# Mutations in a nanobody designed against acyl carrier protein

The target is the acyl carrier protein of *Deinococcus geothermalis*.

Target sequence: MATFDEVKEVIVDKLGVDADKVTPEARFVEDLGADSLETVELIMGLEDKFGISISDEDAEKIRTVQAAVDYIGSKQ

Starting nanobody, numbered sequentially rather than by an antibody scheme: EVQLVESGGGLVQPGGSLTLSCAASGFTVDDYILAWYRQAPGKKRELVAGVEEDGGIEYMDSVKGRFTISRDNAKNSVYLQMNSLRAEDTAVYYCAAFSVYDGFLRYWGQGTLVTVSS

The two are predicted to dock like this:
């Protein structure tokens, strides 16, 4: 099962944000400042880290840190 | 049918140059992020260069100053000029187009092999 800390590691790596800003409710674009390419890179980083495939439809719904954690948990 | 078709890959000596081209069909590239990724044997796929729909450009650190990405919306294409090639640049290079407006979309090409070897 994916943990918050494992997802946080990917977010910090892909978005280059301070770990302190990565809270469950943080929104990738509005709160963490992800641009369009960084958003794509984040989704692909999650796929790589957790060995899953995230459909484009599902990726559209992954807008907060907790949504990413929940999604990955549902796929493992 | 949406397609991205890469061309321009091949065998080149260290220090050499190649230009990769990617032609899109089935959609217009104007409002898409265009990017080149590469995957070397036994490695994860990595972003090489990207150009945003508004013209913003990013490069991975190891290719800065050597590679240049450009888009030509009139030809529905994206290019990667690769200069001063090194053995570590050997990989399959993939063209990609992404949209985050009105949904999340990712389109990928089939890849073109670049081999840098003596």
């Amino acid at each position: 099962m994916a943990t918050f800390d494992e997802v946080k590691e990917v977010i910090v790596d892909k978005l280059g944000v301070d770990a302190d800003k990565v809270t469950p409710e943080a929104r990738f674009v509005e709160d963490l400042g992800a641009d369009s390419l960084e958003t794509v890179e984040l989704i692909m980083g999650l796929e790589d880290k957790f060995g899953i495939s995230i459909s484009d439809e599902d990726a559209e719904k992954i807008r907060t840190v907790q949504a990413a954690v929940d999604y990955i948990g549902s796929k493992q | 049918e949406v397609q991205l078709v890469e061309s321009g890959g091949g065998l080149v000596q260290p220090g050499g140059s190649l230009t990769l081209s990617c032609a899109a069909s089935g959609f217009t590239v104007d409002d898409y992020i265009l990017a080149w990724y590469r995957q070397a044997p036994g490695k994860k796929r990595e972003l090489v260069a990207g150009v945003e729909e508004d013209g913003g450009i990013e490069y991975m650190d190891s290719v800065k100053g050597r590679f240049t990405i450009s888009r030509d919306n009139a030809k529905n294409s994206v290019y990667l000029q690769m200069n001063s090639l090194r053995a570590e640049d050997t990989a399959v290079y993939y063209c990609a187009a992404f949209s985050v407006y009105d949904g999340f979309l990712r389109y990928w090409g089939q890849g073109t092999l670049v081999t840098v070897s003596s």

All structures and outcomes here are computational predictions, and none comes from an assay.

## 1. Threonine in place of Gly103

The first mutant has threonine in place of Gly103, a CDR3 residue that only grazes target Glu60. Following this mutation, the binder is predicted to bind less tightly than its parent, the starting design, which is retained.

Thr103 rests against target Val29, Ser36 and Thr39, but the binder shifts, and its Ile33, Leu47 and Glu52 lose contacts with target Ser36 or Leu37. A branched side chain here may not fit the original binding arrangement.

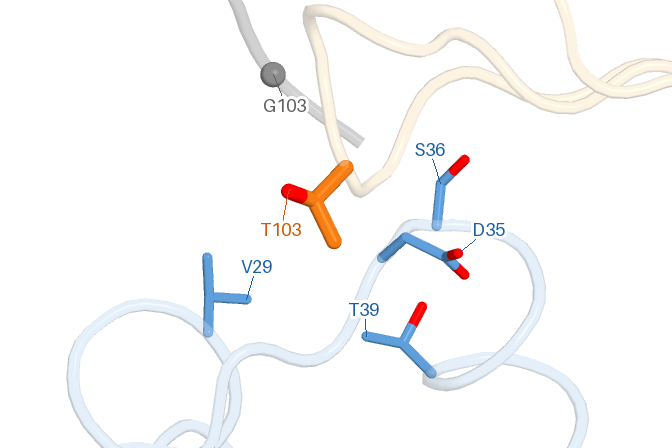
Threonine (orange) in place of Gly103 (gray), with the old binder overlaid on the new pose and target Val29, Asp35, Ser36 and Thr39 in blue. Throughout, dashed lines are the polar contacts of just the one model drawn; the description keeps to bonds found in a majority of the models.

## 2. Arginine in place of Glu58

This mutant carries arginine in place of Glu58, a CDR2 residue lying near the similarly charged target Asp35. The variant is predicted to bind more strongly, and it becomes the parent.

Arg58 forms salt bridges with target Asp35 and Glu38 and lies against Leu37 and Glu38. The gain plausibly reflects relief of charge repulsion together with these new contacts.

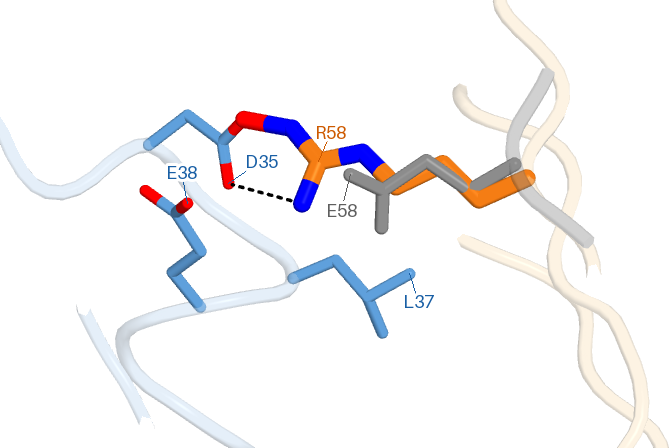
Arginine in place of Glu58, with target Asp35, Leu37 and Glu38.

## 3. Asparagine in place of Arg58

Asparagine in place of Arg58 changes the residue that pairs with target Asp35 and Glu38 and contacts Leu37. For this mutation, binding is expected to fall, so the parent stays.

Asn58 makes neither salt bridge and scarcely reaches target Leu37. Binder Ile33 and Leu47 also lose contact with target Leu37 and Glu41, respectively. A short polar side chain seems unable to cover this patch.

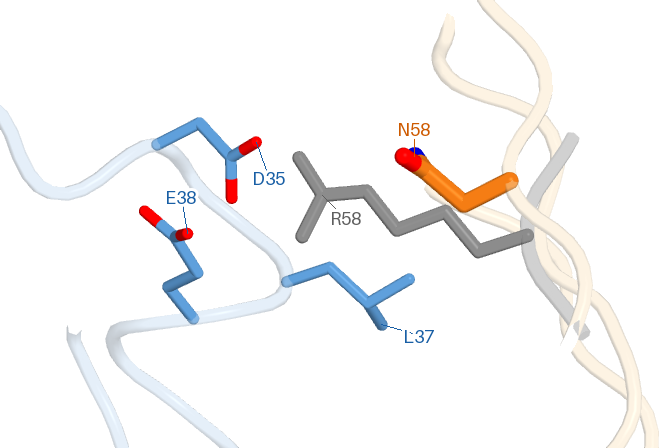
Asparagine in place of Arg58, with target Asp35, Leu37 and Glu38.

## 4. Aspartate in place of Gly56

The next mutant has aspartate in place of Gly56, a CDR2 residue with no consistent target contact. It is predicted to bind about as tightly as the parent, which is kept.

Asp56 likewise stays clear of the target, which may explain why its negative charge is tolerated. Elsewhere, binder Arg106 gains contact with target Val40.

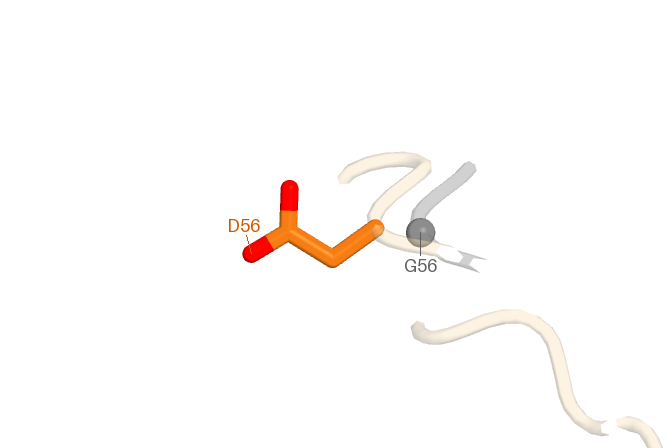
Aspartate in place of Gly56, with no target residue near enough to show.

## 5. Methionine in place of Phe104

Methionine in place of Phe104 alters a CDR3 residue nestled against target Val40, Ile43, Asp56, Ala59 and Glu60. The variant is predicted to bind less strongly and is set aside.

Met104 keeps these contacts except that with target Glu60, which now lies near the like charge of binder Asp102. Binder Arg106 loses its backbone hydrogen bond to target Asp56. The broad, rigid ring likely fills the site and steadies the loop better than a flexible chain.

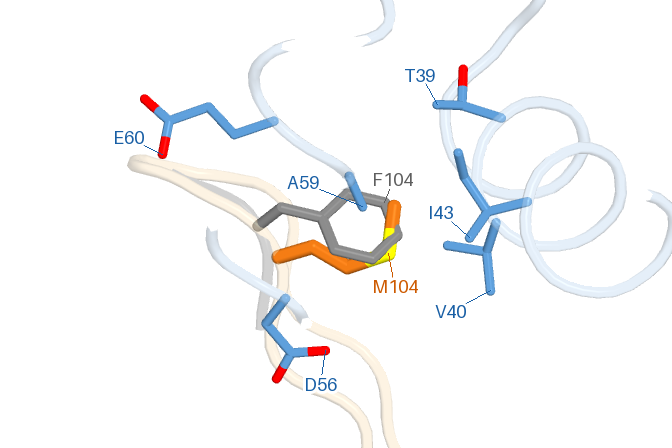
Methionine in place of Phe104, with target Val40, Ile43, Asp56, Ala59 and Glu60.

## 6. Methionine in place of Arg58

Here methionine stands in place of Arg58, the partner of target Asp35, Leu37 and Glu38. For this mutation, binding is expected to hold, and the parent is unchanged.

Met58 loses both salt bridges but still lies against target Leu37. Since methionine matches arginine while asparagine and glutamate fall short, reaching Leu37 without a negative charge may matter more than the salt bridges.

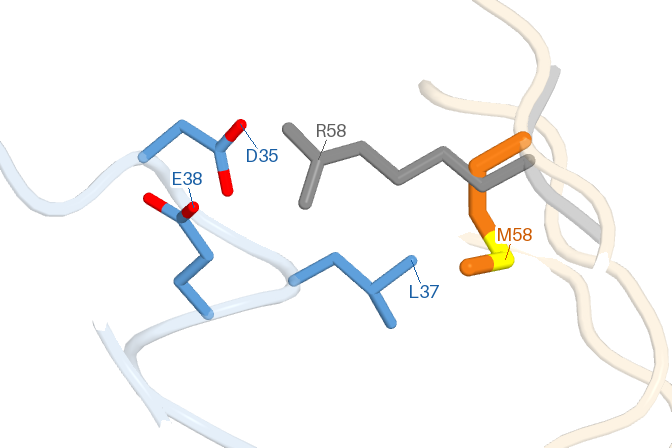
Methionine in place of Arg58, with target Asp35, Leu37 and Glu38.

## 7. Histidine in place of Leu105

This mutant has histidine in place of Leu105, a CDR3 residue that just brushes target Asp56. Following the mutation, the binder is predicted to bind about as tightly as before, and the parent stays.

His105 is equally peripheral, while binder Arg106 gains contact with target Val40. Neither side chain at position 105 appears to contribute much directly.

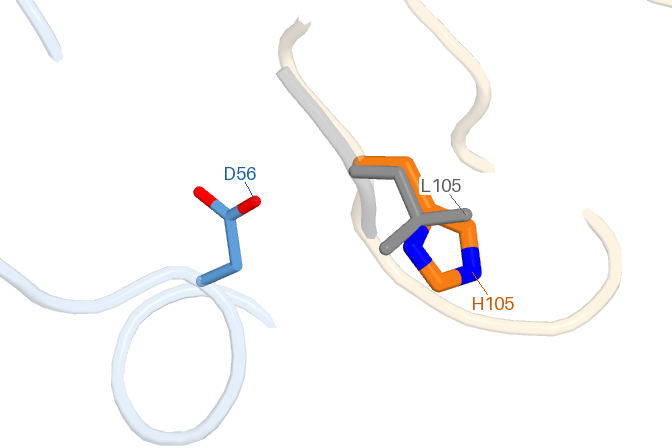
Histidine in place of Leu105, with target Asp56.

## 8. Valine in place of Glu52

Valine in place of Glu52 replaces an acidic CDR2 residue that sits near target Asp35. The variant is predicted to bind about as strongly as the parent and is not carried forward.

Val52 makes only glancing contact with target Ser36 and Leu37. Binder Glu53 gains a hydrogen bond to target Ser36, while binder Leu47 loses contact with target Leu37. Removing the like charge is apparently not enough by itself.

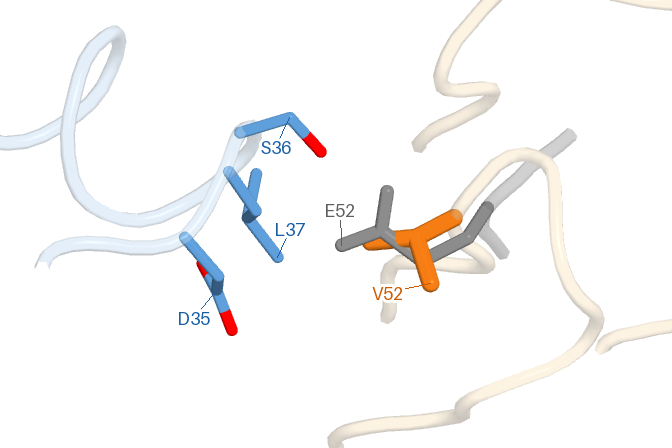
Valine in place of Glu52, with target Asp35, Ser36 and Leu37.

## 9. Lysine in place of Arg58, arginine in place of Leu105

This mutant combines lysine in place of Arg58, which engages target Asp35, Leu37 and Glu38, with arginine in place of Leu105, which grazes target Asp56. For the pair, binding is expected to rise, and both mutations pass into the parent.

Lys58 keeps both salt bridges and the contact with target Leu37. Arg105 still only grazes target Asp56, and binder Arg106 gains contact with target Val40. Extra positive charge may suit this acidic surface, but the contacts do not clearly explain the gain, and neither mutation can be credited alone.

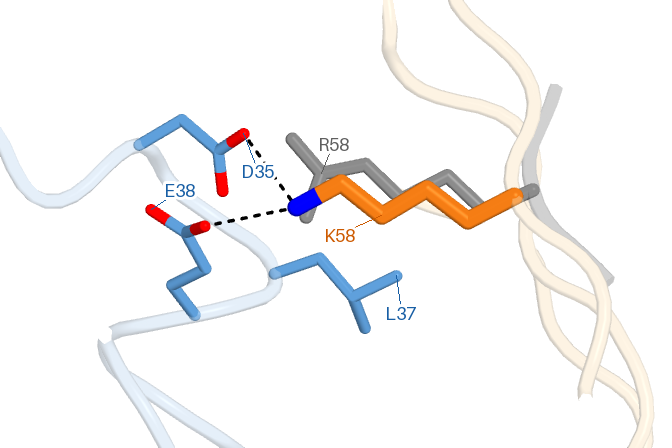
Lysine in place of Arg58, with target Asp35, Leu37 and Glu38.

## 10. Lysine in place of Arg105

Lysine in place of Arg105 changes a residue in marginal contact with target Asp56. Following this mutation, the binder is predicted to bind about as tightly as the parent, so arginine is kept.

Lys105 has the same charge and the same faint contact, which probably makes the two interchangeable.

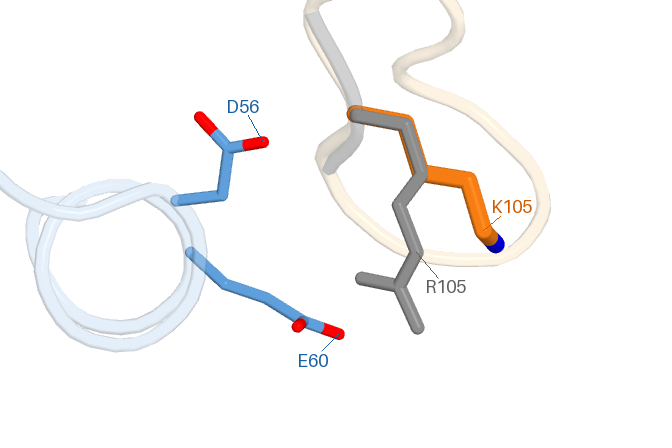
Lysine in place of Arg105, with target Asp56 and Glu60.

## 11. Tyrosine in place of Glu52, asparagine in place of Phe104

This mutant has tyrosine in place of Glu52 and asparagine in place of Phe104. In the parent, Glu52 lies near target Asp35 and hydrogen-bonds to the backbone of target Leu37, while Phe104 covers target Val40, Ile43, Asp56, Ala59 and Glu60. The variant is predicted to bind far less strongly, and neither mutation is kept.

Tyr52 contacts target Asp35 and Leu37, hydrogen-bonding to the former. Asn104 hydrogen-bonds to the backbone of target Ala59 and touches Glu60, but leaves Val40 and Ile43. Binder Lys58 and Arg106 lose their salt bridges to target Asp35 and Glu47, respectively, although new framework contacts appear. Given the Met104 result, loss of the ring's hydrophobic packing is a plausible cause, but the two mutations are not separated.

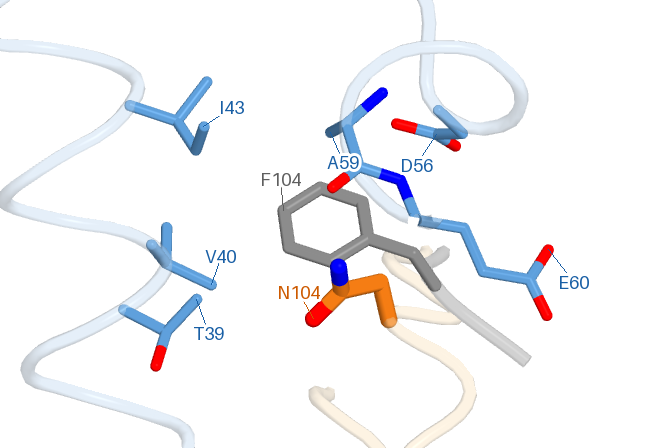
Asparagine in place of Phe104, with target Val40, Ile43, Asp56, Ala59 and Glu60.

## 12. Leucine in place of Glu52

Leucine in place of Glu52 again replaces the acid beside target Asp35 that hydrogen-bonds to the backbone of target Leu37. For this mutation, binding is expected to rise, and the mutant becomes the parent.

Leu52 fits against target Asp35 and Leu37. Target Ser36 gains a hydrogen bond with binder Glu53 and a contact with binder Tyr101. Valine also removes the charge and brings in Glu53, without benefit, so leucine's longer reach likely makes the difference.

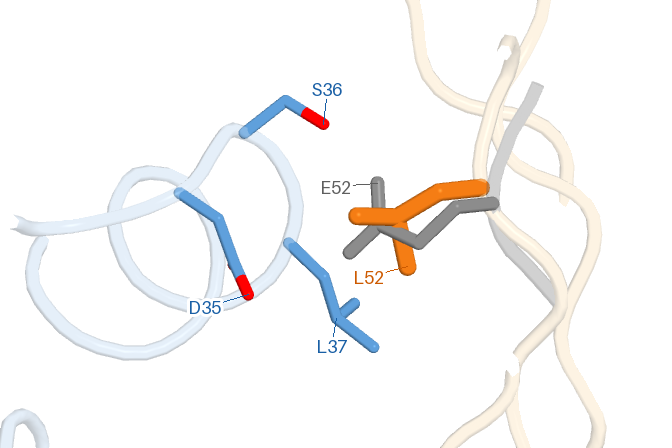
Leucine in place of Glu52, with target Asp35, Ser36 and Leu37.

## 13. Histidine in place of Arg106

This mutant has histidine in place of Arg106 in CDR3. The arginine touches target Val40 and forms salt bridges with target Glu47 and Asp56. It also hydrogen-bonds to the backbone of target Ile54 and, through its own backbone, to Asp56. Following the mutation, the binder is predicted to bind far less tightly, and the parent stays.

His106 makes only a hydrogen bond to target Asp56, and binder Leu52, Phe98 and Tyr101 lose contacts along target Asp35 to Leu37, though Phe98 gains target Met44. Shorter and mostly uncharged, histidine probably cannot span the two acids.

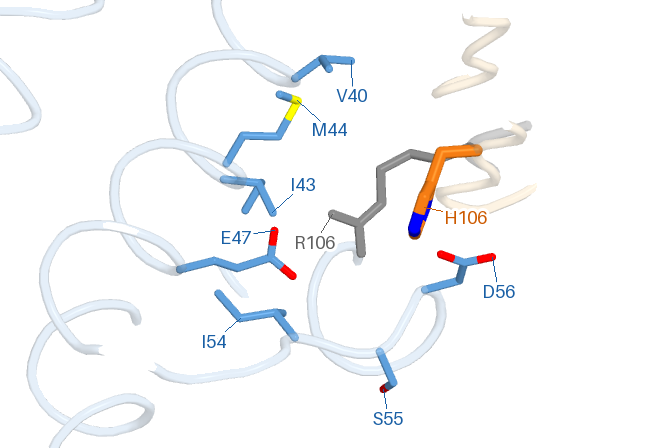
Histidine in place of Arg106, with target Val40, Glu47, Ile54 and Asp56.

## 14. Isoleucine in place of Arg106

Isoleucine in place of Arg106 changes the same link to target Val40, Glu47, Ile54 and Asp56. The variant is expected to bind far less strongly and is set aside.

Ile106 hardly reaches target Val40 and Asp56. Binder Ile33 and Leu52 lose contact with target Leu37, and Leu52 also with target Asp35. As with histidine, the likely cause is the loss of arginine's length, charge and network of hydrogen bonds.

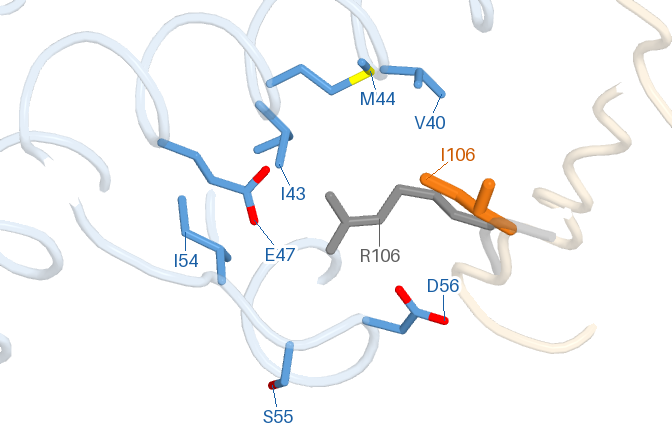
Isoleucine in place of Arg106, with target Val40, Glu47, Ile54 and Asp56.

## The final design and what the predictions favor

The best design is mutant 12, which carries Leu52, Lys58 and Arg105 and is predicted to bind far more tightly than the starting nanobody.

Final sequence: EVQLVESGGGLVQPGGSLTLSCAASGFTVDDYILAWYRQAPGKKRELVAGVLEDGGIKYMDSVKGRFTISRDNAKNSVYLQMNSLRAEDTAVYYCAAFSVYDGFRRYWGQGTLVTVSS

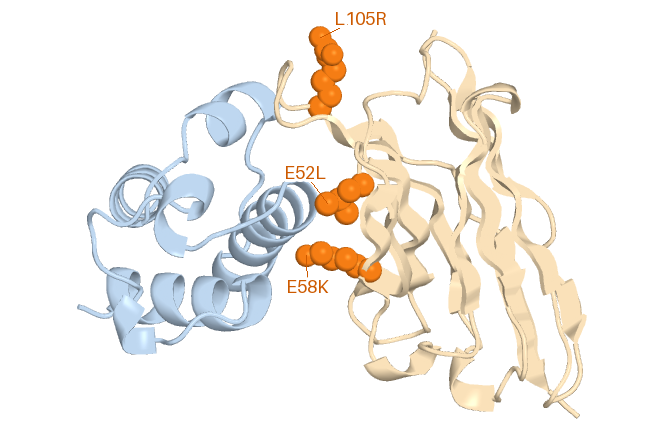
The final complex, with the target in pale blue, the binder in pale orange and the side chains that differ from the start as orange spheres.

The predictions favor a binder that covers the hydrophobic residues along the target's helix and complements the acids around them. In CDR3, this means an aromatic ring at position 104 over target Val40 and Ile43, and arginine at 106 bridging target Glu47 and Asp56. In CDR2, it means side chains long enough to reach target Leu37: leucine at 52, and lysine, arginine or methionine at 58. Binder Ile33, Tyr37, Leu47, Glu53, Phe98, Val100, Tyr101 and Trp108 complete the interface, but their preferences are untested.

Binder positions 56 and 105 tolerate the substitutions tried, and positive charge at 105 may help. The predictions disfavor an acidic or short polar residue at 58, threonine in place of Gly103, and every tested replacement of Phe104 or Arg106.